# Fitting a nanobody to a helix and strand surface of D-aminoacyl-tRNA deacylase

How does a binder grip a surface where charged helix side chains lie beside greasy valines and exposed strand backbone? Each calls for different chemistry, and burying a polar group without a partner carries a cost. This was the problem posed by a site on D-aminoacyl-tRNA deacylase from *Persephonella marina*. All structures and binding effects described here were computed, and none was measured.

Target sequence: MIAVIQRVNRSYVEVDGKVVGEIGKGLNILLGVVKGDTEEDIDKLIKKIPFLRIFEDENGKMNLSVIDIKGEALVISQFTLAGSVKKGRRPSFDNAEEPERAKELYQRFVERLSEYIPVKTGVFAAHMKVFIENDGPVTFIIDSKAL

Starting nanobody: QVQLVESGGGLVQAGGSLRLSCAASGRTKNLHLMGWFRQAPGKEREIVGAIRLSDGSTYYADSVRGRVTISRDYAQNTVYLQMNSLKPEDTAVYYCAATFANNNIYYAVEGQFFYWGQGTQVTVSS

Predicted complex (target, then binder):
């Protein structure tokens, strides 16, 4: 399971010209579900993401987690994170999980993360316009299989 | 898992009242939103209203505003939809839905609700 995590001052998602989710200071999370992902992959990400010390303290040092700042998360489904360009310039998504299973694990990830911080979402598999005000910038890629 | 079971649907005459119930069971701790949706024959499913479980704040769609009330029994983990001054256009299957997403209640859309009941039929005769 792959998460792209960005520190934001603001992030929001539009579907059909309407804002359906919006956060202030916190994390924008793009989540890609890979074939063979299970609850265990969610567990590995949840042990890390809410506790990442990537927010600046009063001295300008990255010592605070999203929990410490009382921040939020915007969780956006992004199947293209399972994409590969190994075999040419056309992306392959053979390693992306099937949509129904991916939705189940995405919703389960949201449930688990919501135990720590407020979580807002887009709409799974919809055409989404995502606004991300990356503050820093600060971006991390976490692969549950590499933990 | 969260399981949702609707009850209280039926046949009612125009101008009448009806109360729907939704019982939630399973992993219901930390649910943030519950809502009522309806689907009339040949139409897309639409929101009727929603309640934020942390503070009891409510949202109602314009089509039903002033005629419906959503409430919760915290002891029984049950949400109610009180419908008054019913019209024939209120005829639909009514669904209870729930989510762990903490989106703004005024922007709540169907795709943000993770769990759904089977639905209960409401028929309003003229």

Numbering runs sequentially along each chain, without an antibody scheme. A script chose the changes, and each candidate was compared with the template, the best design up to that point.

At the start, the binder's R27 in CDR1 formed a salt bridge with target E111, while CDR3 reached across both the helix and the strands.

## N to Q at position 103

Engineered into the template, N to Q at position 103 preserved predicted binding. The binder's N103, in CDR3, had hydrogen-bonded to the backbone of target V20 and T121 and rested against K120. The longer glutamine kept the K120 contact and a bond to T121 but lost V20, while binder N102 gained contact with target P118. The trade appeared even, and the template stayed.

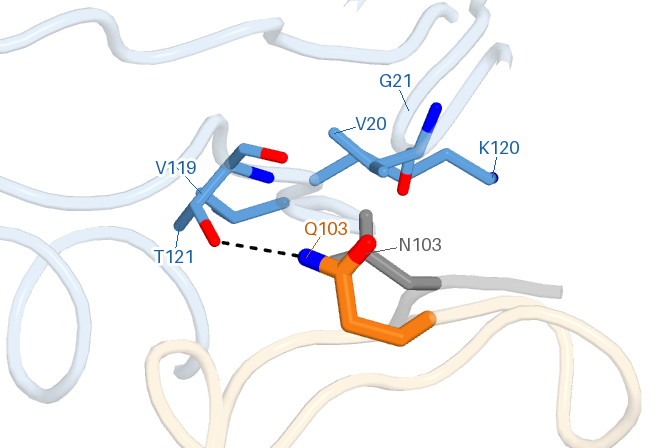
N to Q at position 103 near target V20, K120 and T121, with the old side chain gray, the new one orange and the target blue. Each close-up shows one of several predicted models, with close polar atoms joined by dashes; the description keeps to bonds found in a majority of the models.

## N to R at 30, F to S at 100, A to K at 101

Under N to R at position 30, F to S at 100 and A to K at 101, predicted affinity fell sharply. No reliable pose emerged. In the template, binder N30 had grazed target E115, F100 had leaned on E111, and A101 had sat beside V110, V119 and T121. Lysine may have been too large for that space, but no change was tested alone.

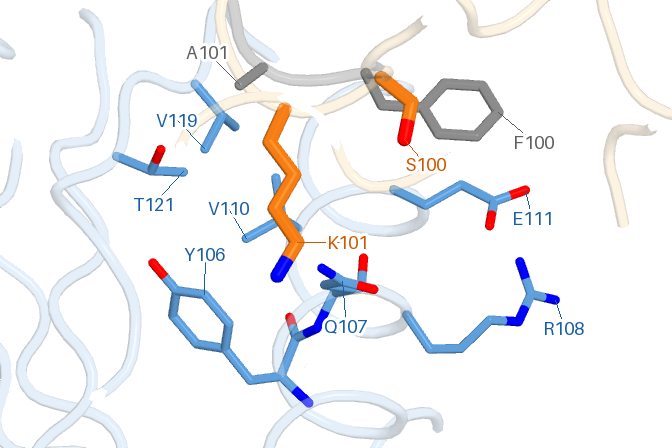
A to K at 101 and F to S at 100, overlaid on the earlier pose near target V110, E111 and T121.

## N to K at 102, Y to F at 107, G to Y at 111

The modelled effect of N to K at position 102, Y to F at 107 and G to Y at 111 was strongly detrimental. Binder N102 had made a backbone-to-backbone hydrogen bond with target V119, while Y107 brushed V19 and V20, and G111 brushed V123. With no trustworthy pose for this CDR3 variant, the cause remained unclear.

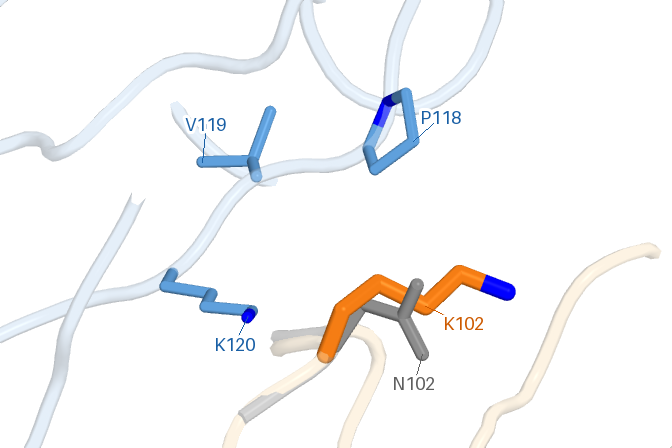
N to K at position 102 beside target P118, V119 and K120.

## F to D at position 114

Looking at F to D at position 114, the predicted verdict was strongly unfavorable. The binder's CDR3 phenylalanine had lain against Q107 and V110 on the target helix. Aspartate still touched Q107 and added a hydrogen bond to it, but lost V110. A polar bond was apparently a poor exchange for covering nonpolar surface.

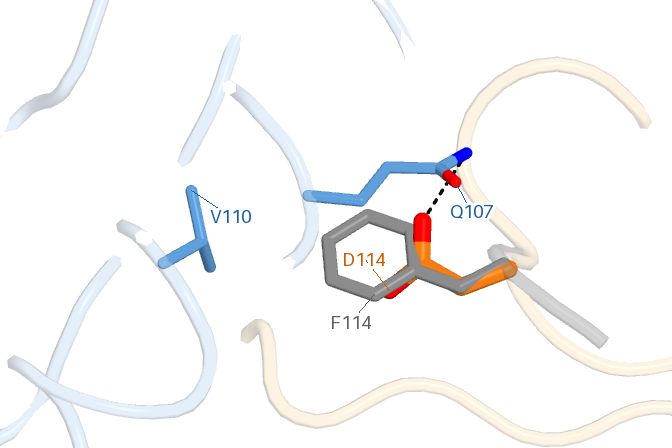
F to D at position 114 beside target Q107 and V110.

## N to L at 102, V to G at 109, Q to S at 112

Together, N to L at position 102, V to G at 109 and Q to S at 112 greatly loosened predicted binding. Binder L102 kept the backbone bond to target V119 and added contact with P118 and K120. However, G109 gave up valine's contact with target V20, and S112 lost glutamine's bonds to the V20 and T121 backbone. Shortening these side chains probably cost more than leucine added.

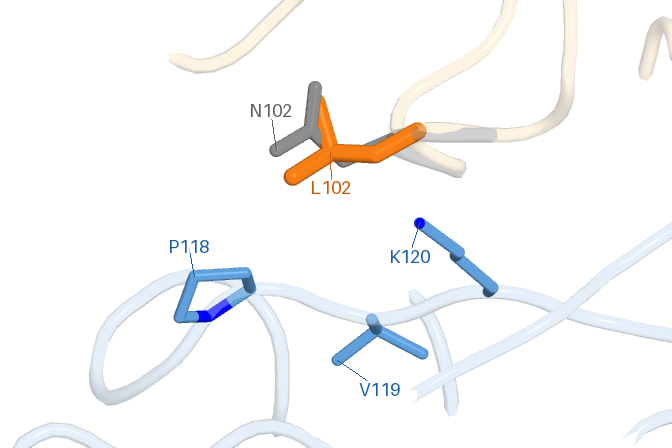
N to L at position 102 beside target P118, V119 and K120.

## L to I at 33, N to D at 102, A to L at 108

Under L to I at position 33, N to D at 102 and A to L at 108, computed affinity went up. Binder positions 33 (CDR1) and 108 (CDR3) had no stable target contact before or after, and D102 retained the backbone bond to target V119. Aspartate might have suited the nearby target K120, but the contacts did not explain the gain. All three changes entered the template.

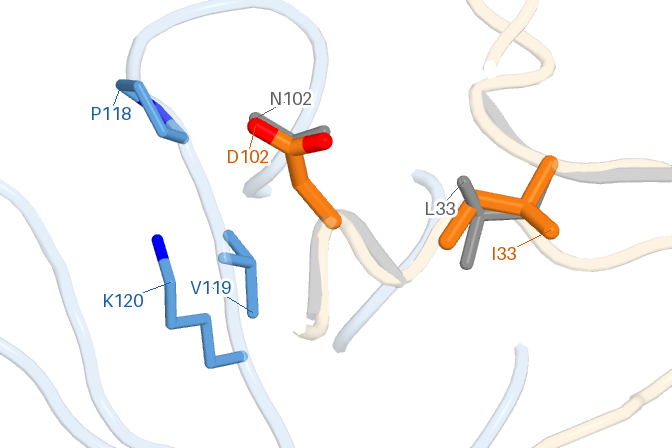
N to D at 102 and L to I at 33, shown with target P118, V119 and K120.

## F to G at 100, A to S at 101, F to V at 114

The predicted effect of F to G at position 100, A to S at 101 and F to V at 114 was severely detrimental. The binder's phenylalanines had covered target E111, Q107 and V110, with A101 against T121. Removing both rings may have left too little against the helix, though no dependable pose was available to show it.

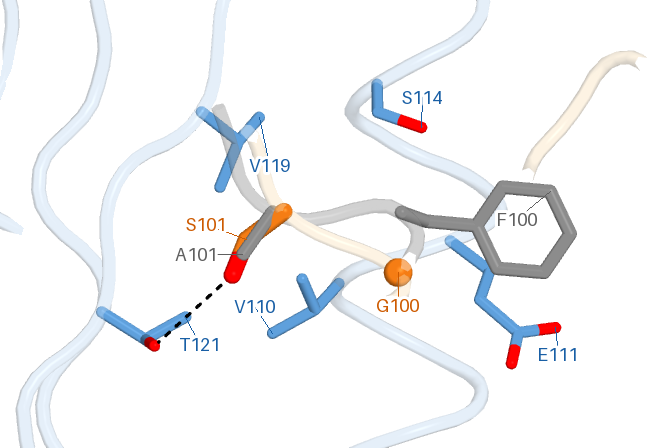
A to S at 101 and F to G at 100 near target V110, E111 and T121.

## Y to Q at position 107

For Y to Q at position 107, the computed verdict was favorable. In this template the binder's tyrosine had rested on target K18, whereas glutamine only skimmed V19 and V20. A slimmer, flexible side chain may have let CDR3 settle more comfortably along the strand, although no stronger contact accounted for the gain. The change was carried forward.

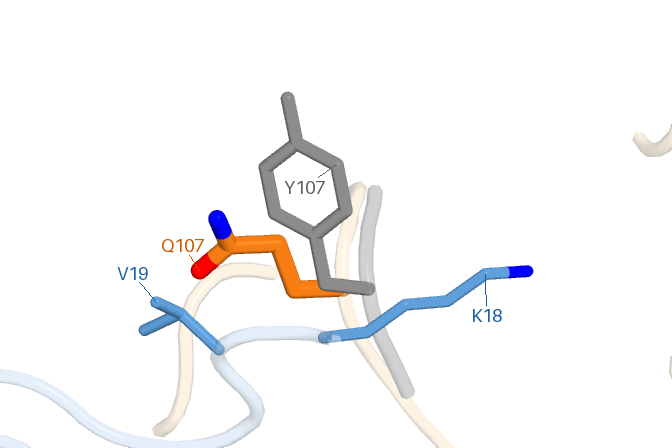
Y to Q at position 107 beside target K18 and V19.

## A to W at 101, D to G at 102, F to Y at 114

Built into the template, A to W at position 101, D to G at 102 and F to Y at 114 drastically weakened predicted binding. No credible pose remained. Tryptophan could have crowded target V110, V119 and T121, glycine could have loosened the backbone paired with V119, and tyrosine brought a hydroxyl toward the helix. Their effects could not be separated.

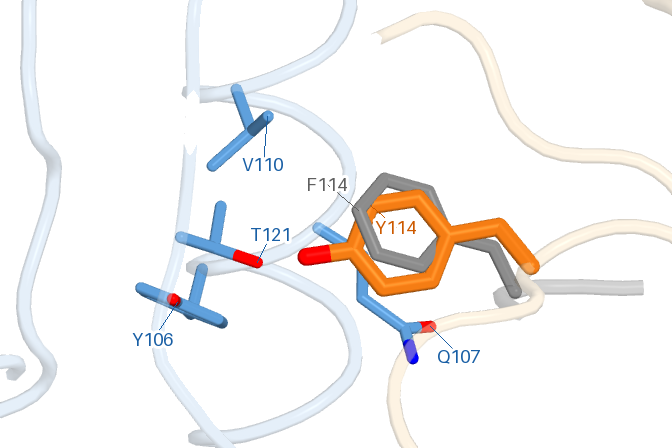
F to Y at position 114 near target Y106, Q107, V110 and T121.

## F to S at 100, V to I at 109, Y to F at 115

Under F to S at position 100, V to I at 109 and Y to F at 115, predicted affinity rose. Binder S100 still touched target E111, I109 extended valine's contact with V20 to V123, and F115 lost tyrosine's faint contact with E111. In CDR1, N30 gained contact with target E111 and a hydrogen bond to E115, and H32 bonded to target S114.

Removing the ring at 100 may have let CDR1 approach the helix, though credit belonged to the set. All three changes were kept, which also suggested that serine alone did not explain the earlier loss alongside binder R30 and K101.

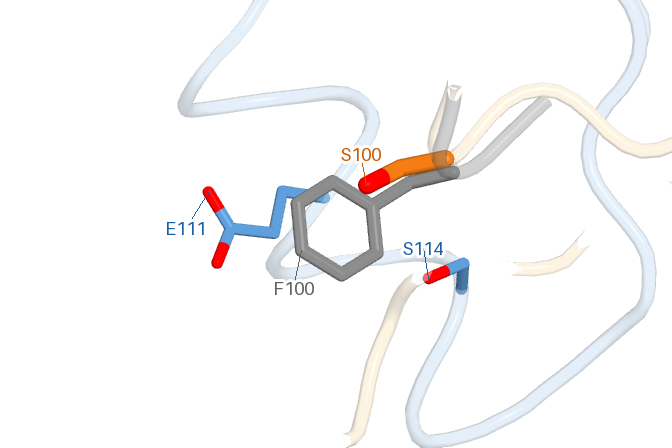
F to S at position 100 beside target E111 and S114.

## S to A at 100, N to M at 103, G to R at 111

The effect of S to A at position 100, N to M at 103 and G to R at 111 on modelled binding was highly detrimental. The pose became uncertain. Methionine could not reproduce binder N103's bonds to the target V20 and T121 backbone, and arginine added bulk near target V123. Either could have mattered, as could losing serine's hydroxyl beside target E111.

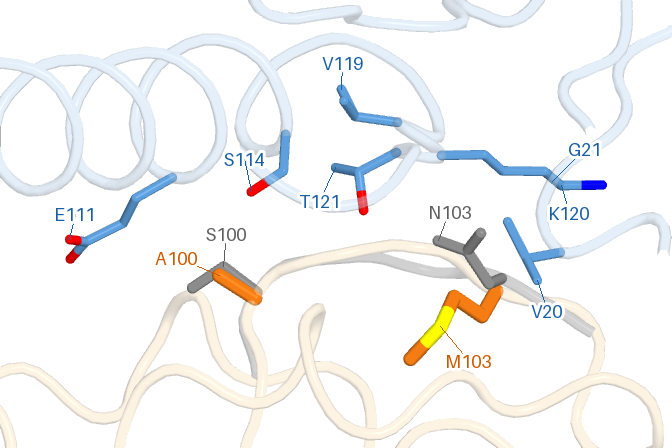
S to A at 100 and N to M at 103, overlaid on the earlier pose near target V20, E111 and T121.

## S to K at 100, I to Q at 109, F to N at 114

Looking at S to K at position 100, I to Q at 109 and F to N at 114, the predicted verdict was very unfavorable. Binder K100 formed a salt bridge with target E111, but R27 lost its own. Q109 still met target V20 and V123, now with a polar side chain, and N114 kept target Q107 but lost V110. Small gains elsewhere apparently could not offset poorer cover of the valines.

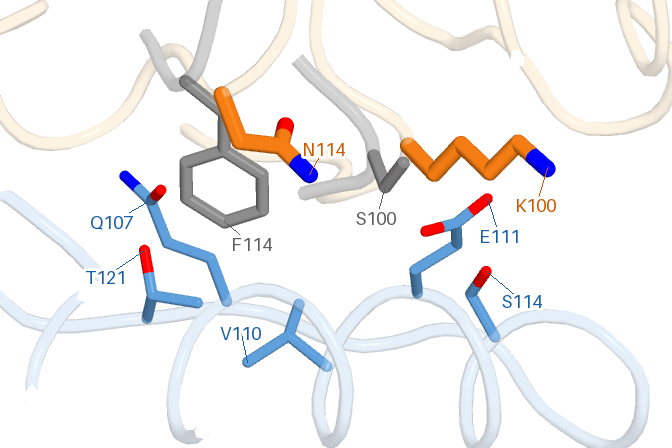
S to K at 100 and F to N at 114 near target Q107, V110 and E111.

## D to E at 102, N to T at 103, G to S at 111

Introducing D to E at position 102, N to T at 103 and G to S at 111 greatly loosened predicted binding. Modest as these changes looked, no convincing pose survived. Threonine may have been unable to reach the target V20 and T121 backbone as asparagine had. Disturbing binder position 102 beside target V119, or the flexible glycine near V123, could also have contributed.

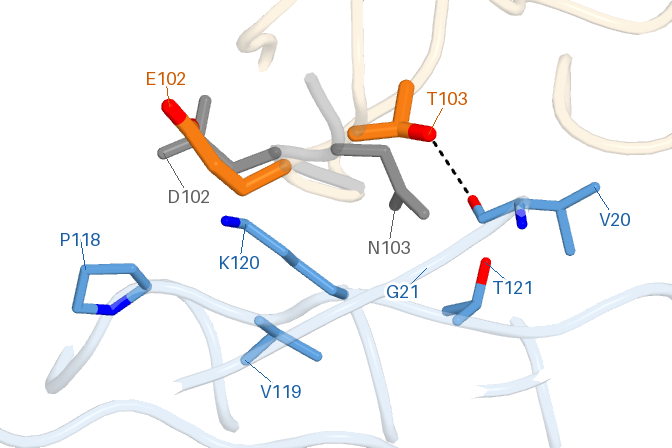
N to T at 103 and D to E at 102 near target V20, V119 and T121.

## K to R at 29, N to P at 30, I to W at 109

Under K to R at position 29, N to P at 30 and I to W at 109, computed affinity dropped steeply. In CDR1, R29 turned a faint contact with target E115 into a salt bridge but approached the like-charged target R112. Proline erased N30's contacts with target E111 and E115, and binder H32 lost its bond to target S114. W109 spread beyond target V20 and V123 onto V15 and D16, while binder Q107 lost V20. The wider footprint seemingly did not repay the disrupted CDR1 bonds.

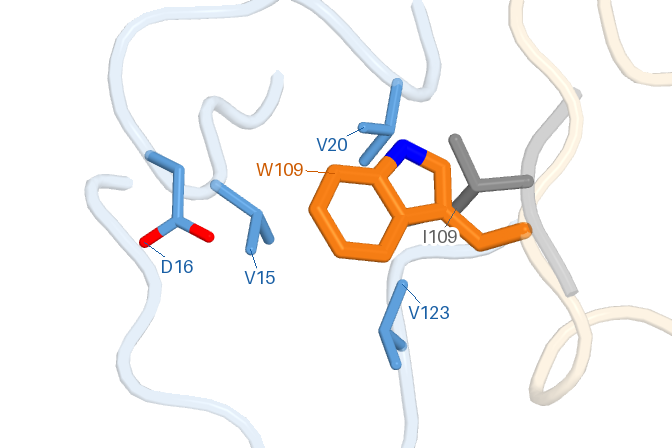
I to W at position 109 among target V15, D16, V20 and V123.

## F to R at position 114

The predicted effect of F to R at position 114 was strongly detrimental. Arginine kept contact with target Q107 and formed a salt bridge with E111, but left V110. Binder R27 also lost its packing against target R108. As with aspartate, a new polar interaction apparently could not replace the nonpolar ring.

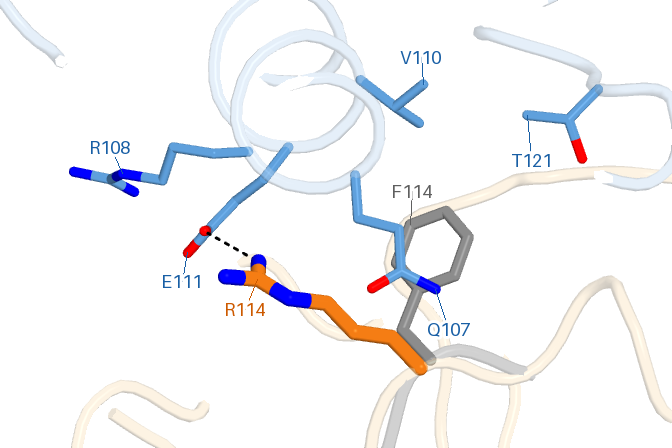
F to R at position 114 near target Q107, R108, V110 and E111.

## F to Y at position 114

For F to Y at position 114 alone, the modelled verdict was unfavorable, though less so than for aspartate or arginine. Tyrosine retained target Q107 and V110, and binder Q112 gained contact with target V123. The contacts did not explain the loss, but the hydroxyl may have been partly buried without a partner. The template kept phenylalanine.

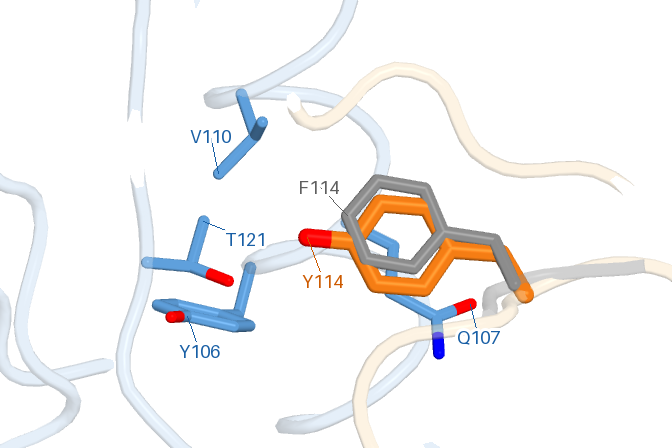
F to Y at position 114 beside target Y106, Q107, V110 and T121.

## The resulting design and what the target wants

The best design carried L to I at 33, F to S at 100, N to D at 102, Y to Q at 107, A to L at 108, V to I at 109 and Y to F at 115. It was predicted to bind far better than the start, with a confidently modelled interface.

Final nanobody: QVQLVESGGGLVQAGGSLRLSCAASGRTKNLHIMGWFRQAPGKEREIVGAIRLSDGSTYYADSVRGRVTISRDYAQNTVYLQMNSLKPEDTAVYYCAATSADNNIYQLIEGQFFFWGQGTQVTVSS

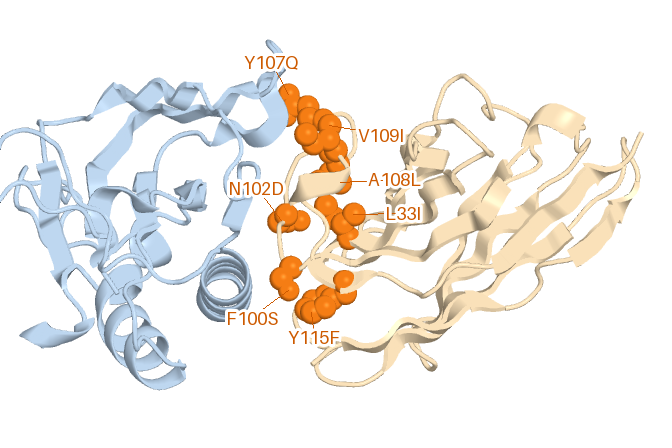
The final complex, with the target pale blue, the binder pale orange and side chains that differ from the start as orange spheres.

On the target helix, the predictions favored phenylalanine at binder position 114, covering target Q107 and V110. Either charge there was costly, and even tyrosine fell short. The helix's polar residues were best met by binder R27, N30 and H32, paired with target E111, E115 and S114 respectively, with a small serine at binder position 100.

Along the strands, they favored amides at binder positions 103 and 112 to bond with the target V20 and T121 backbone, and the backbone of binder D102 paired with target V119. Isoleucine at binder position 109 suited target V20 and V123, and glutamine was preferred over tyrosine at binder position 107.

The predictions also leaned toward keeping binder A101 and G111 small, although both were only changed in combination with others. They argued against trading nonpolar cover or existing hydrogen bonds for extra salt bridges, since every candidate that added one was predicted to bind far worse.